Substitutions in a nanobody against a cupin type-2 domain-containing protein

The target, a cupin type-2 domain-containing protein: MDKGFSKDLSELMQFPTEGIFSTVLAKDEGYNYTLMCLAAGTNIDEHTSTKTGVVQVLKGKGIFRLFDKDIEMKEGTFIFMPANAPHSLHADEDLAILLCLTK

The starting nanobody, numbered sequentially along its chain: EVQLVESGGGLVQPGGSLRLSCAASGRTLSTDAMAWYRQAPGKGRELVAGIISEKWILYADSVKGRFTISRDNAKNTLYLQMNSLRPEDTAVYYCAAAADGKGPGYGLDESSYDYWGQGTLVTVSS

Computed backbone of the complex, before any changes:
């Protein structure tokens, strides 16, 4: 029986000099929860996912584009993106997000 | 057409180190998502580490800080440096690569990988 676990994500945050450093926290057939740490200036180009997604901003600032709207990312910002939604993001400073993908 | 061949496995004591190599042939994979997966006896295959795109590195939490994934594009080779090995790291380690043309994020799921090596056995035991 899986008994679960806890982690302090602030202690797991690790920012690369450039690009993205990601840590898979929990993954199974129906979900993937990943901590993503993006260096300032990093972009993720427009793409889609077949899974529903949540982006929870943990630290930093950036811009998340969802469809045709720009959403300011700051500590506490919660973004829900339905499956197949076009999205992209830009980190204005070192940016940590919790990405939760579900079927 | 793409072929992946792992090497570098073996028997090692707890706390020891190994470096795995995955030589790719058939085409250059410098822009493709590539990853290491492992499968212990009787268990499902699980992600160890991945290069999702050129500057996007992914690790399973269980190996973070102990394992380092890297790629040498000139040699068309993926590496996994494994330090501080533990008995629970014992598994067959597989190299995987996604097909060209996948968008960013496809490398996050095992189903995104089209090419797989035959595996190399790592045994961590005293």
């Amino acid at each position: 029986m899986d008994k679960g676990f806890s982690k302090d994500l602030s202690e797991l945050m690790q920012f690369p000099t450039e690009g993205i450093f990601s840590t898979v926290l929990a993954k199974d057939e129906g979900y993937n929860y990943t901590l993503m740490c993006l260096a300032a200036g990093t972009n993720i180009d427009e793409h889609t996912s077949t899974k529903t997604g949540v982006v929870q901003v943990l630290k930093g600032k950036g811009i998340f584009r969802l469809f045709d709207k720009d959403i300011e990312m700051k500590e506490g910002t919660f973004i829900f993106m339905p499956a197949n939604a076009p999205h992209s993001l830009h980190a204005d400073e070192d940016l940590a997000i919790l990405l939760c993908l579900t079927k | 057409e793409v072929q992946l061949v792992e090497s570098g496995g073996g028997l090692v004591q707890p706390g020891g180190s190994l470096r795995l190599s995955c030589a790719a042939s058939g085409r250059t994979l410098s822009t493709d998502a590539m990853a290491w997966y492992r499968q212990a006896p009787g268990k499902g295959r699980e992600l160890v580490a991945g290069i999702i795109s050129e500057k996007w590195i992914l690790y399973a939490d269980s190996v973070k800080g102990r394992f380092t994934i890297s790629r040498d594009n000139a040699k068309n080779t993926l590496y996994l440096q494994m330090n501080s090995l533990r008995p629970e790291d014992t598994a067959v380690y597989y190299c995987a690569a996604a097909a060209d043309g996948k968008g960013p994020g496809y490398g996050l799921d095992e189903s995104s990988y089209d090419y797989w090596g035959q595996g190399t056995l790592v045994t961590v035991s005293s």

All structures and binding outcomes described here were computed, and none was measured in an experiment.

The first step combined K55Y, W56V and Y59N in the binder's CDR2, and predicted binding deteriorated sharply. In the starting design, K55 formed a salt bridge with target E18, while W56 lay against target I20, M36 and I44 and hydrogen-bonded to S22. Y59 rested on target F21 and paired its backbone with S22 and V24. The variant could not be placed reliably on the target, and no single substitution could be blamed.

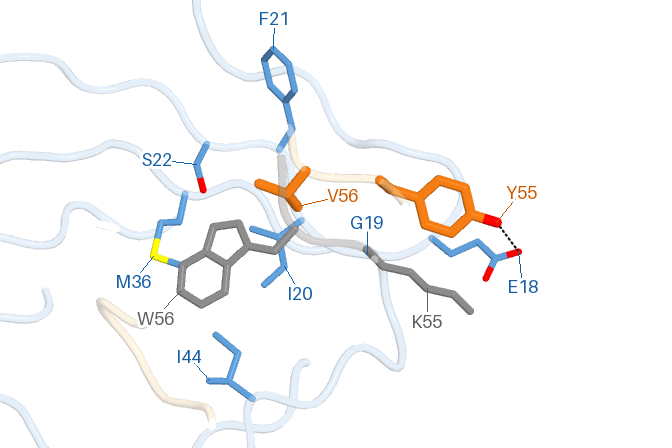
K55Y and W56V near target E18, I20, S22, M36 and I44, with old side chains gray, new ones orange and target residues blue. Only one of the repeated predictions is pictured each time, with dashes for its possible hydrogen bonds; only those that persist from model to model count as bonds in the text.

Following W56V, P104Y and D109E, the binder was predicted to bind far more weakly than the starting design. Besides shrinking residue 56, this step altered CDR3, where P104 had leaned on target I44 and H47 and D109 had made a salt bridge with target K51. No dependable complex emerged to show what became of those contacts.

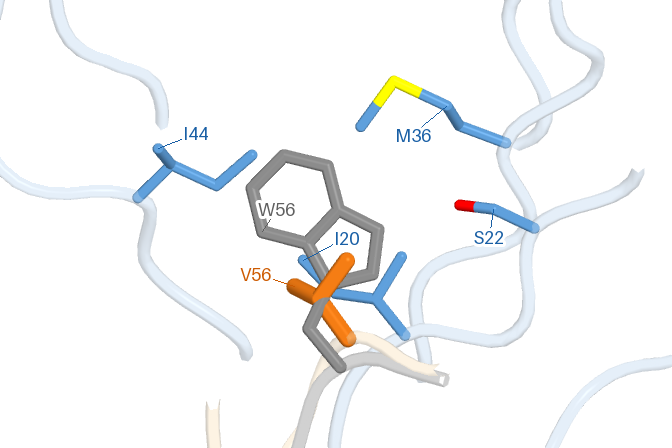
W56V, with the variant laid onto the earlier design's pose, beside target I20, S22, M36 and I44.

Compared with the starting design, the binder carrying W56F alone showed a large loss of predicted affinity. Its position on the target was uncertain. Phenylalanine is aromatic but is smaller than tryptophan and lacks the indole NH, so the site may have needed the larger ring, the hydrogen bond to target S22, or both.

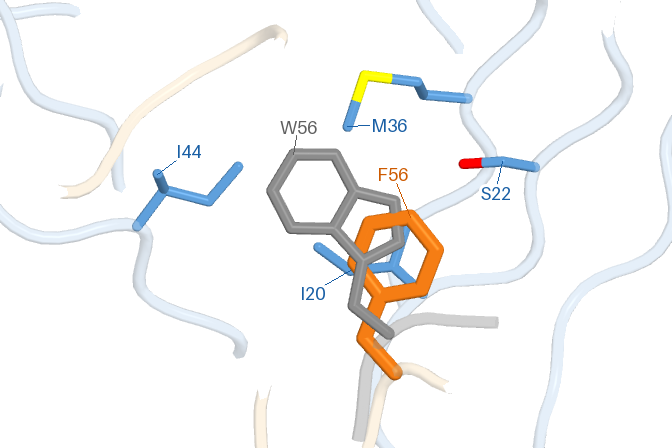
W56F with target I20, S22, M36 and I44.

The K55N variant's affinity was estimated to be far lower than that of the starting design. Neutral asparagine could not reproduce the salt bridge to target E18, which plausibly mattered to this interface, although there was no trustworthy pose in which to check.

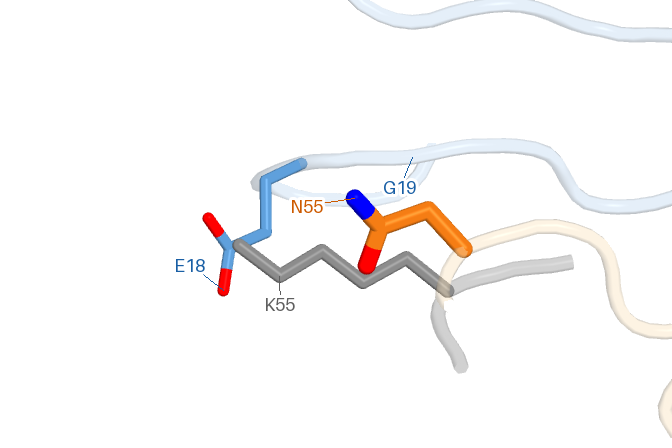
K55N beside target E18 and G19.

With K55V, L58I and P104T together, modelled binding was diminished. The nanobody also docked differently. V55 sat against target S49 and L101, with a backbone hydrogen bond to H47, in place of the old contacts with E18 and I20. Binder residue 58 moved from target S22 and V24 to I20, and T104 only grazed target S22 and T23. The original arrangement of CDR2 had given way to an apparently poorer one.

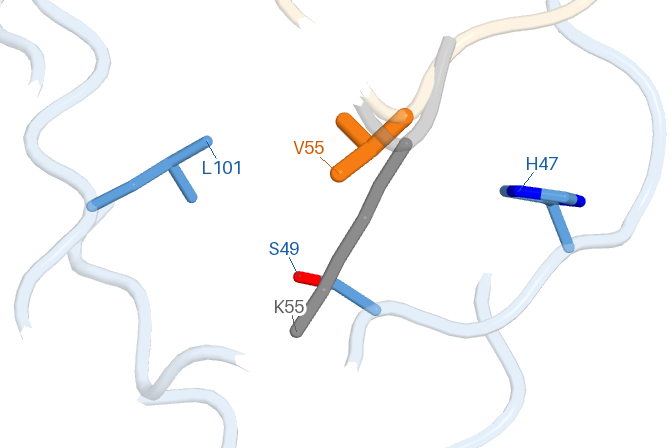
K55V, with the old binder laid onto the new pose, near target H47, S49 and L101.

D109Q left the nanobody a much weaker binder in the prediction. Glutamine is polar but lacks the negative charge that had paired with target K51. Loss of that salt bridge was a reasonable explanation, though the variant settled into no clear binding mode.

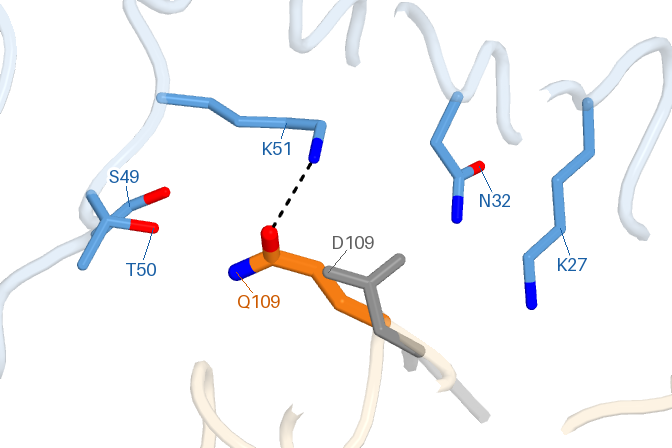
D109Q with target K27, N32, S49, T50 and K51.

For the variant with W56Y, I57L and L58I, binding was expected to be worse than for the starting design, still the best so far. Y56 kept target I20 and M36 but lost I44 and the hydrogen bond to S22. L57 held its backbone pairing but no longer touched target F21, and I58 kept target S22 without V24. In CDR3, P104 came away from target H47, and L108 traded its backbone hydrogen bond to target K27 for contact with T34.

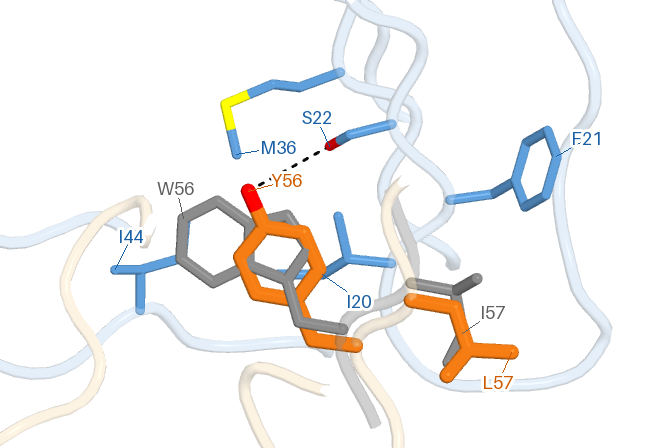
W56Y and I57L with target I20, F21, S22, M36 and I44.

Following I57L alone, the binder was predicted to bind more strongly, and it became the best design so far. Like isoleucine, leucine lay on target F21 and made backbone hydrogen bonds with I20 and S22. Elsewhere, binder P104 gained contact with target D45, and binder L108 lost its hydrogen bond to target K27. These small shifts did not clearly explain the gain, but the result suggested that W56Y, L58I or both had hurt the previous variant.

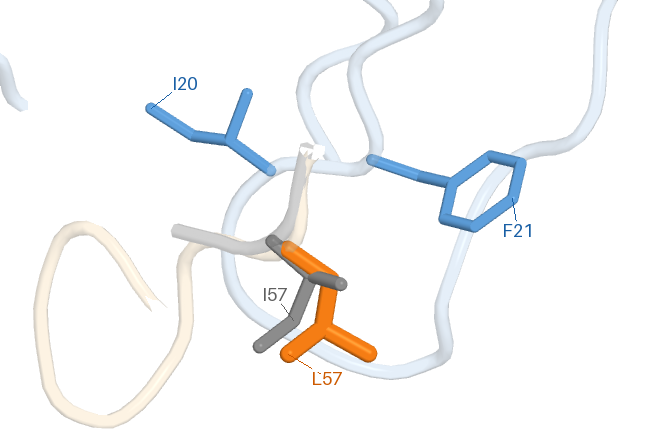
I57L beside target I20 and F21.

Compared with the I57L design, the binder that also carried K55V showed a large drop in computed affinity. It had no reliable pose. Valine, like asparagine earlier, offered no charge to target E18, which again suggested that the interface at this stage depended on that salt bridge.

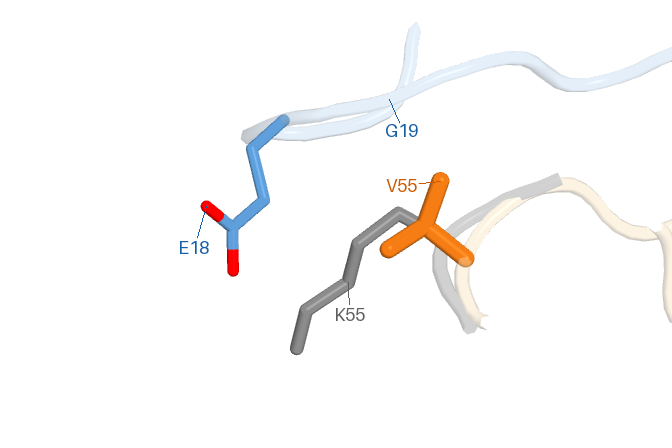
K55V, with the variant laid onto the earlier design's pose, near target E18 and G19.

The G103D variant's affinity was estimated to be far higher than that of the best design so far. The glycine had made no steady contact, and the aspartate merely brushed target H47. The larger changes were nearby in CDR3. P104 let go of target I44, D45 and H47, while Y106 came to lie against target M36 and H47 and hydrogen-bonded to H87. Replacing a flexible glycine probably favored a loop conformation that brought the tyrosine to the target. G103D was carried forward with I57L.

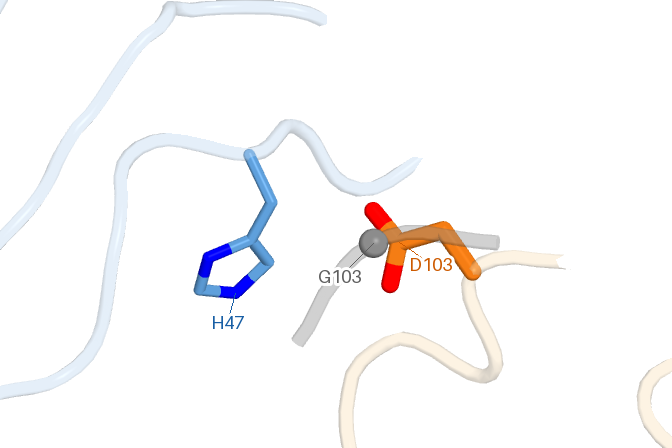
G103D beside target H47.

With Y59V, Y106W and S112D added, modelled binding was enhanced, and all three were kept. Y106 had contacted target M36, H47, H87 and L99. W106 retained these, hydrogen-bonded to both histidines, and also reached target I44, V55, F64, M81, L89, I97 and L101, a hydrophobic pocket well suited to a large indole. V59 kept the backbone pairing with target S22 and V24 and touched F21, while binder residue 112 had no steady contact before or after.

Binder D61 also gained contact with target L25, and target K27 acquired a salt bridge from binder D109 and a backbone hydrogen bond from L108. In exchange, binder W56 and L108 lost contact with target I44 and N32, respectively. The largest structural change was around W106, but the contributions of the three substitutions could not be separated.

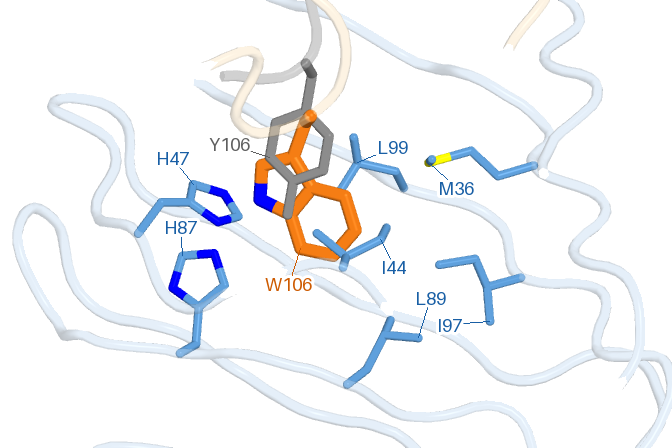
Y106W among target M36, I44, H47, H87, L89, I97 and L99.

W56F, made in this new best design, left the nanobody a far weaker predicted binder. The phenylalanine still lay against target I20 and M36, but the hydrogen bond to S22 was gone, as was the one from binder L108 to target K27. Since the hydrophobic partners were unchanged, the indole's hydrogen bond looked like an important part of what tryptophan supplied.

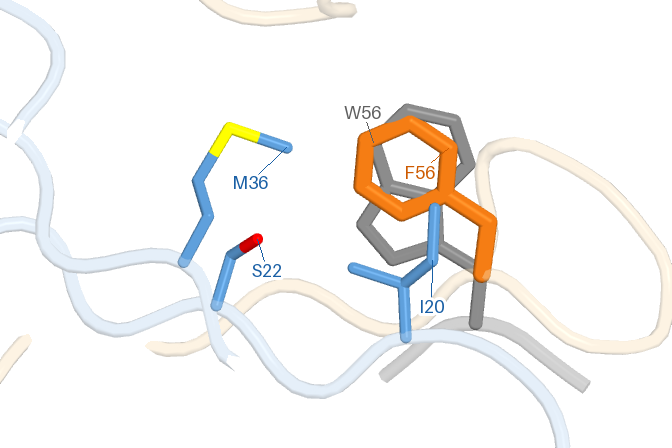
W56F with target I20, S22 and M36.

For K55N in the same background, predicted binding stayed about the same, and the lysine was retained. Asparagine gave up the salt bridge but still touched target E18 and kept the backbone hydrogen bond with I20. The same substitution had been very costly in the starting design, so the more extensive CDR3 contacts had perhaps made the charge pair dispensable.

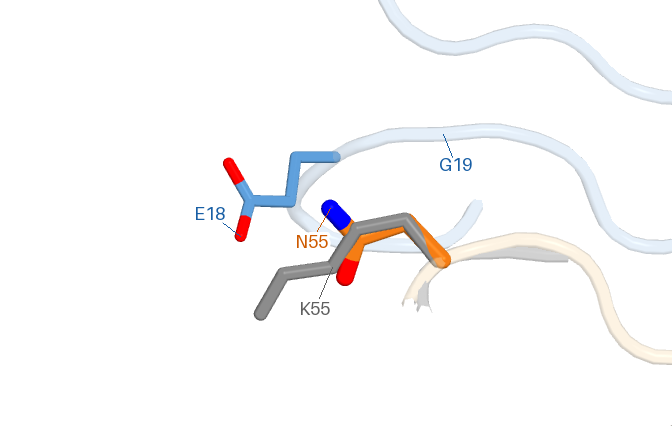
K55N near target E18 and G19.

Following V59Q, the binder was expected to bind about as strongly as before, and valine stayed. Glutamine preserved the contact with target F21 and the backbone bonds to S22 and V24, although binder K64 slipped off F21. This position appeared to work mainly through its backbone.

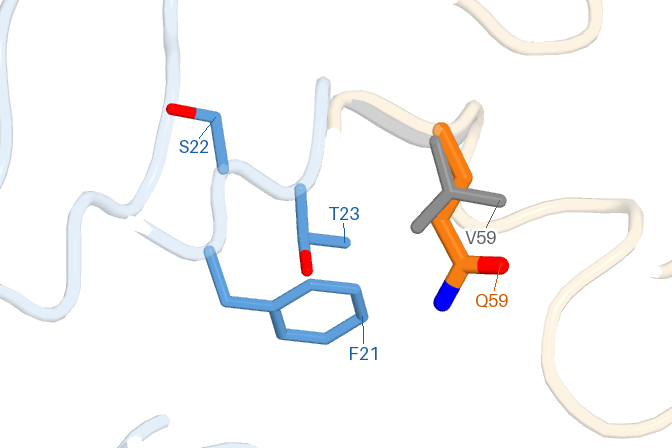
V59Q beside target F21, S22 and T23.

Compared with the best design so far, the binder carrying W56Y showed a loss of predicted affinity. Tyrosine touched target I20 and S22 but lost both M36 and the hydrogen bond to S22. Its hydroxyl can donate a hydrogen bond, but presumably sat in the wrong place to stand in for the indole NH. The contacts did not explain why the penalty was milder than with phenylalanine.

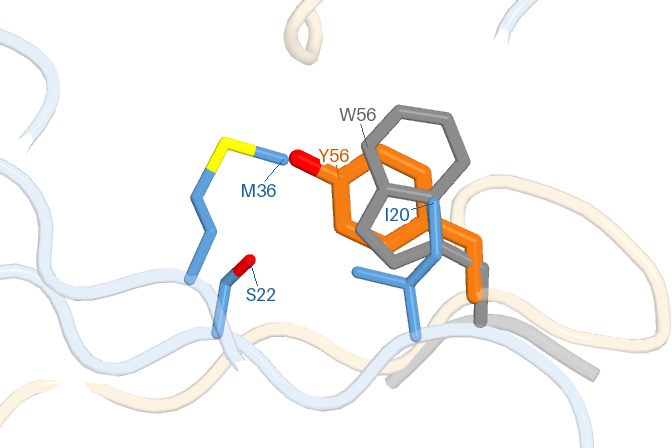
W56Y with target I20, S22 and M36.

The G105L variant's affinity was estimated to be far below that of the best design so far. Glycine had only skimmed target I44 and H47, whereas leucine pressed on T48. The neighboring W106 lost target V55 and F64, and binder D61 lost target L25. The added bulk, or the loss of glycine's backbone freedom, probably kept the tryptophan from seating fully.

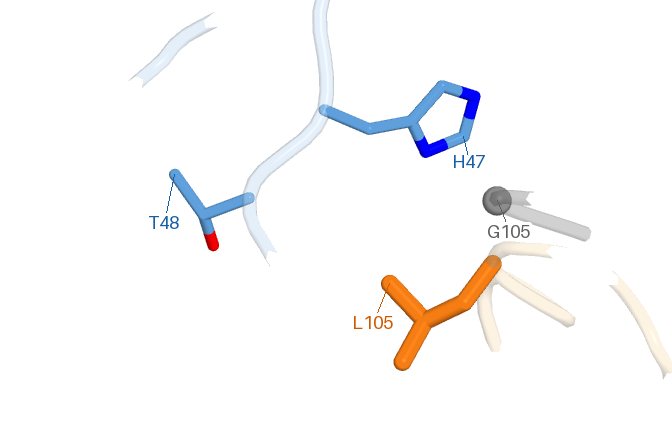
G105L near target H47 and T48.

With L57F, modelled binding was essentially preserved, and the substitution was not carried forward. Phenylalanine lay on target F21 as leucine had and kept the backbone bonds to I20 and S22. There was room for a ring, but no evident benefit from it.

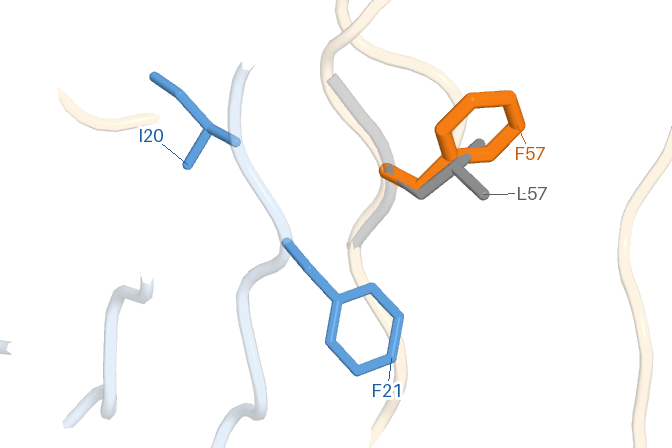
L57F beside target I20 and F21.

L57K left the nanobody a roughly equal binder in the prediction, and leucine again stayed. Lysine lost the contact with target F21 while keeping the backbone bonds to I20 and S22, suggesting that in this background the main chain mattered more than the side chain.

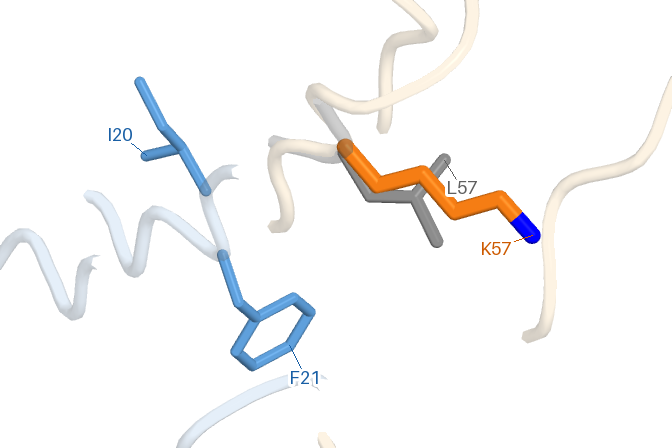
L57K beside target I20 and F21.

The best design overall carried I57L, Y59V, G103D, Y106W and S112D. It ranked far above the starting design in predicted binding, and its interface was modelled with confidence.

Its sequence: EVQLVESGGGLVQPGGSLRLSCAASGRTLSTDAMAWYRQAPGKGRELVAGIISEKWLLVADSVKGRFTISRDNAKNTLYLQMNSLRPEDTAVYYCAAAADGKDPGWGLDESDYDYWGQGTLVTVSS

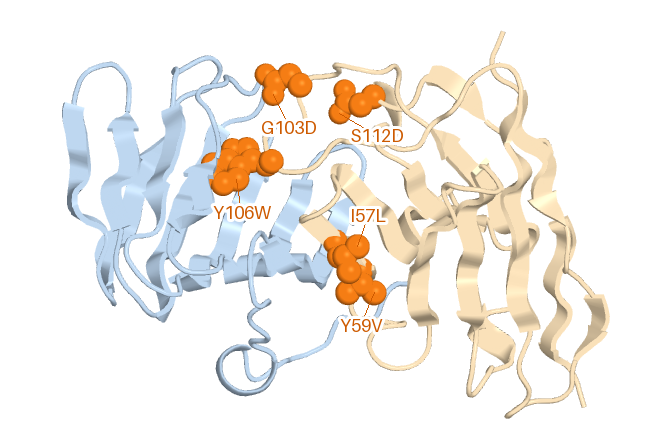
The whole final complex, with the target pale blue, the binder pale orange and the side chains that differ from the start shown as orange spheres.

Taken together, the predictions favored a binder that held this target with both CDR2 and CDR3. In CDR2, the backbones of residues 55, 57 and 59, continued by framework D61, paired with the target strand from I20 to V24. D61 and K64 added polar contacts with target K7, L12 and T23, but were never varied. The demanding side chain was W56, which combined hydrophobic packing with a hydrogen bond to target S22, and every variant that replaced it fared worse. In the best design, position 57 accepted leucine, phenylalanine or lysine, and position 59 valine or glutamine. L58 was replaced only in combinations, both unfavorable.

In CDR3, the predictions favored aspartate at 103, glycine at 105 and a large aromatic at 106, with tryptophan filling the hydrophobic pocket beside target H47 and H87 in the best design. They also favored an acidic residue at 109 facing target K27 and K51, and lysine at 55 facing target E18, though asparagine served there once CDR3 was more fully engaged. The changes they disfavored were a smaller residue at 56, bulk at 105, and removal of either charge while the rest of the interface was still marginal.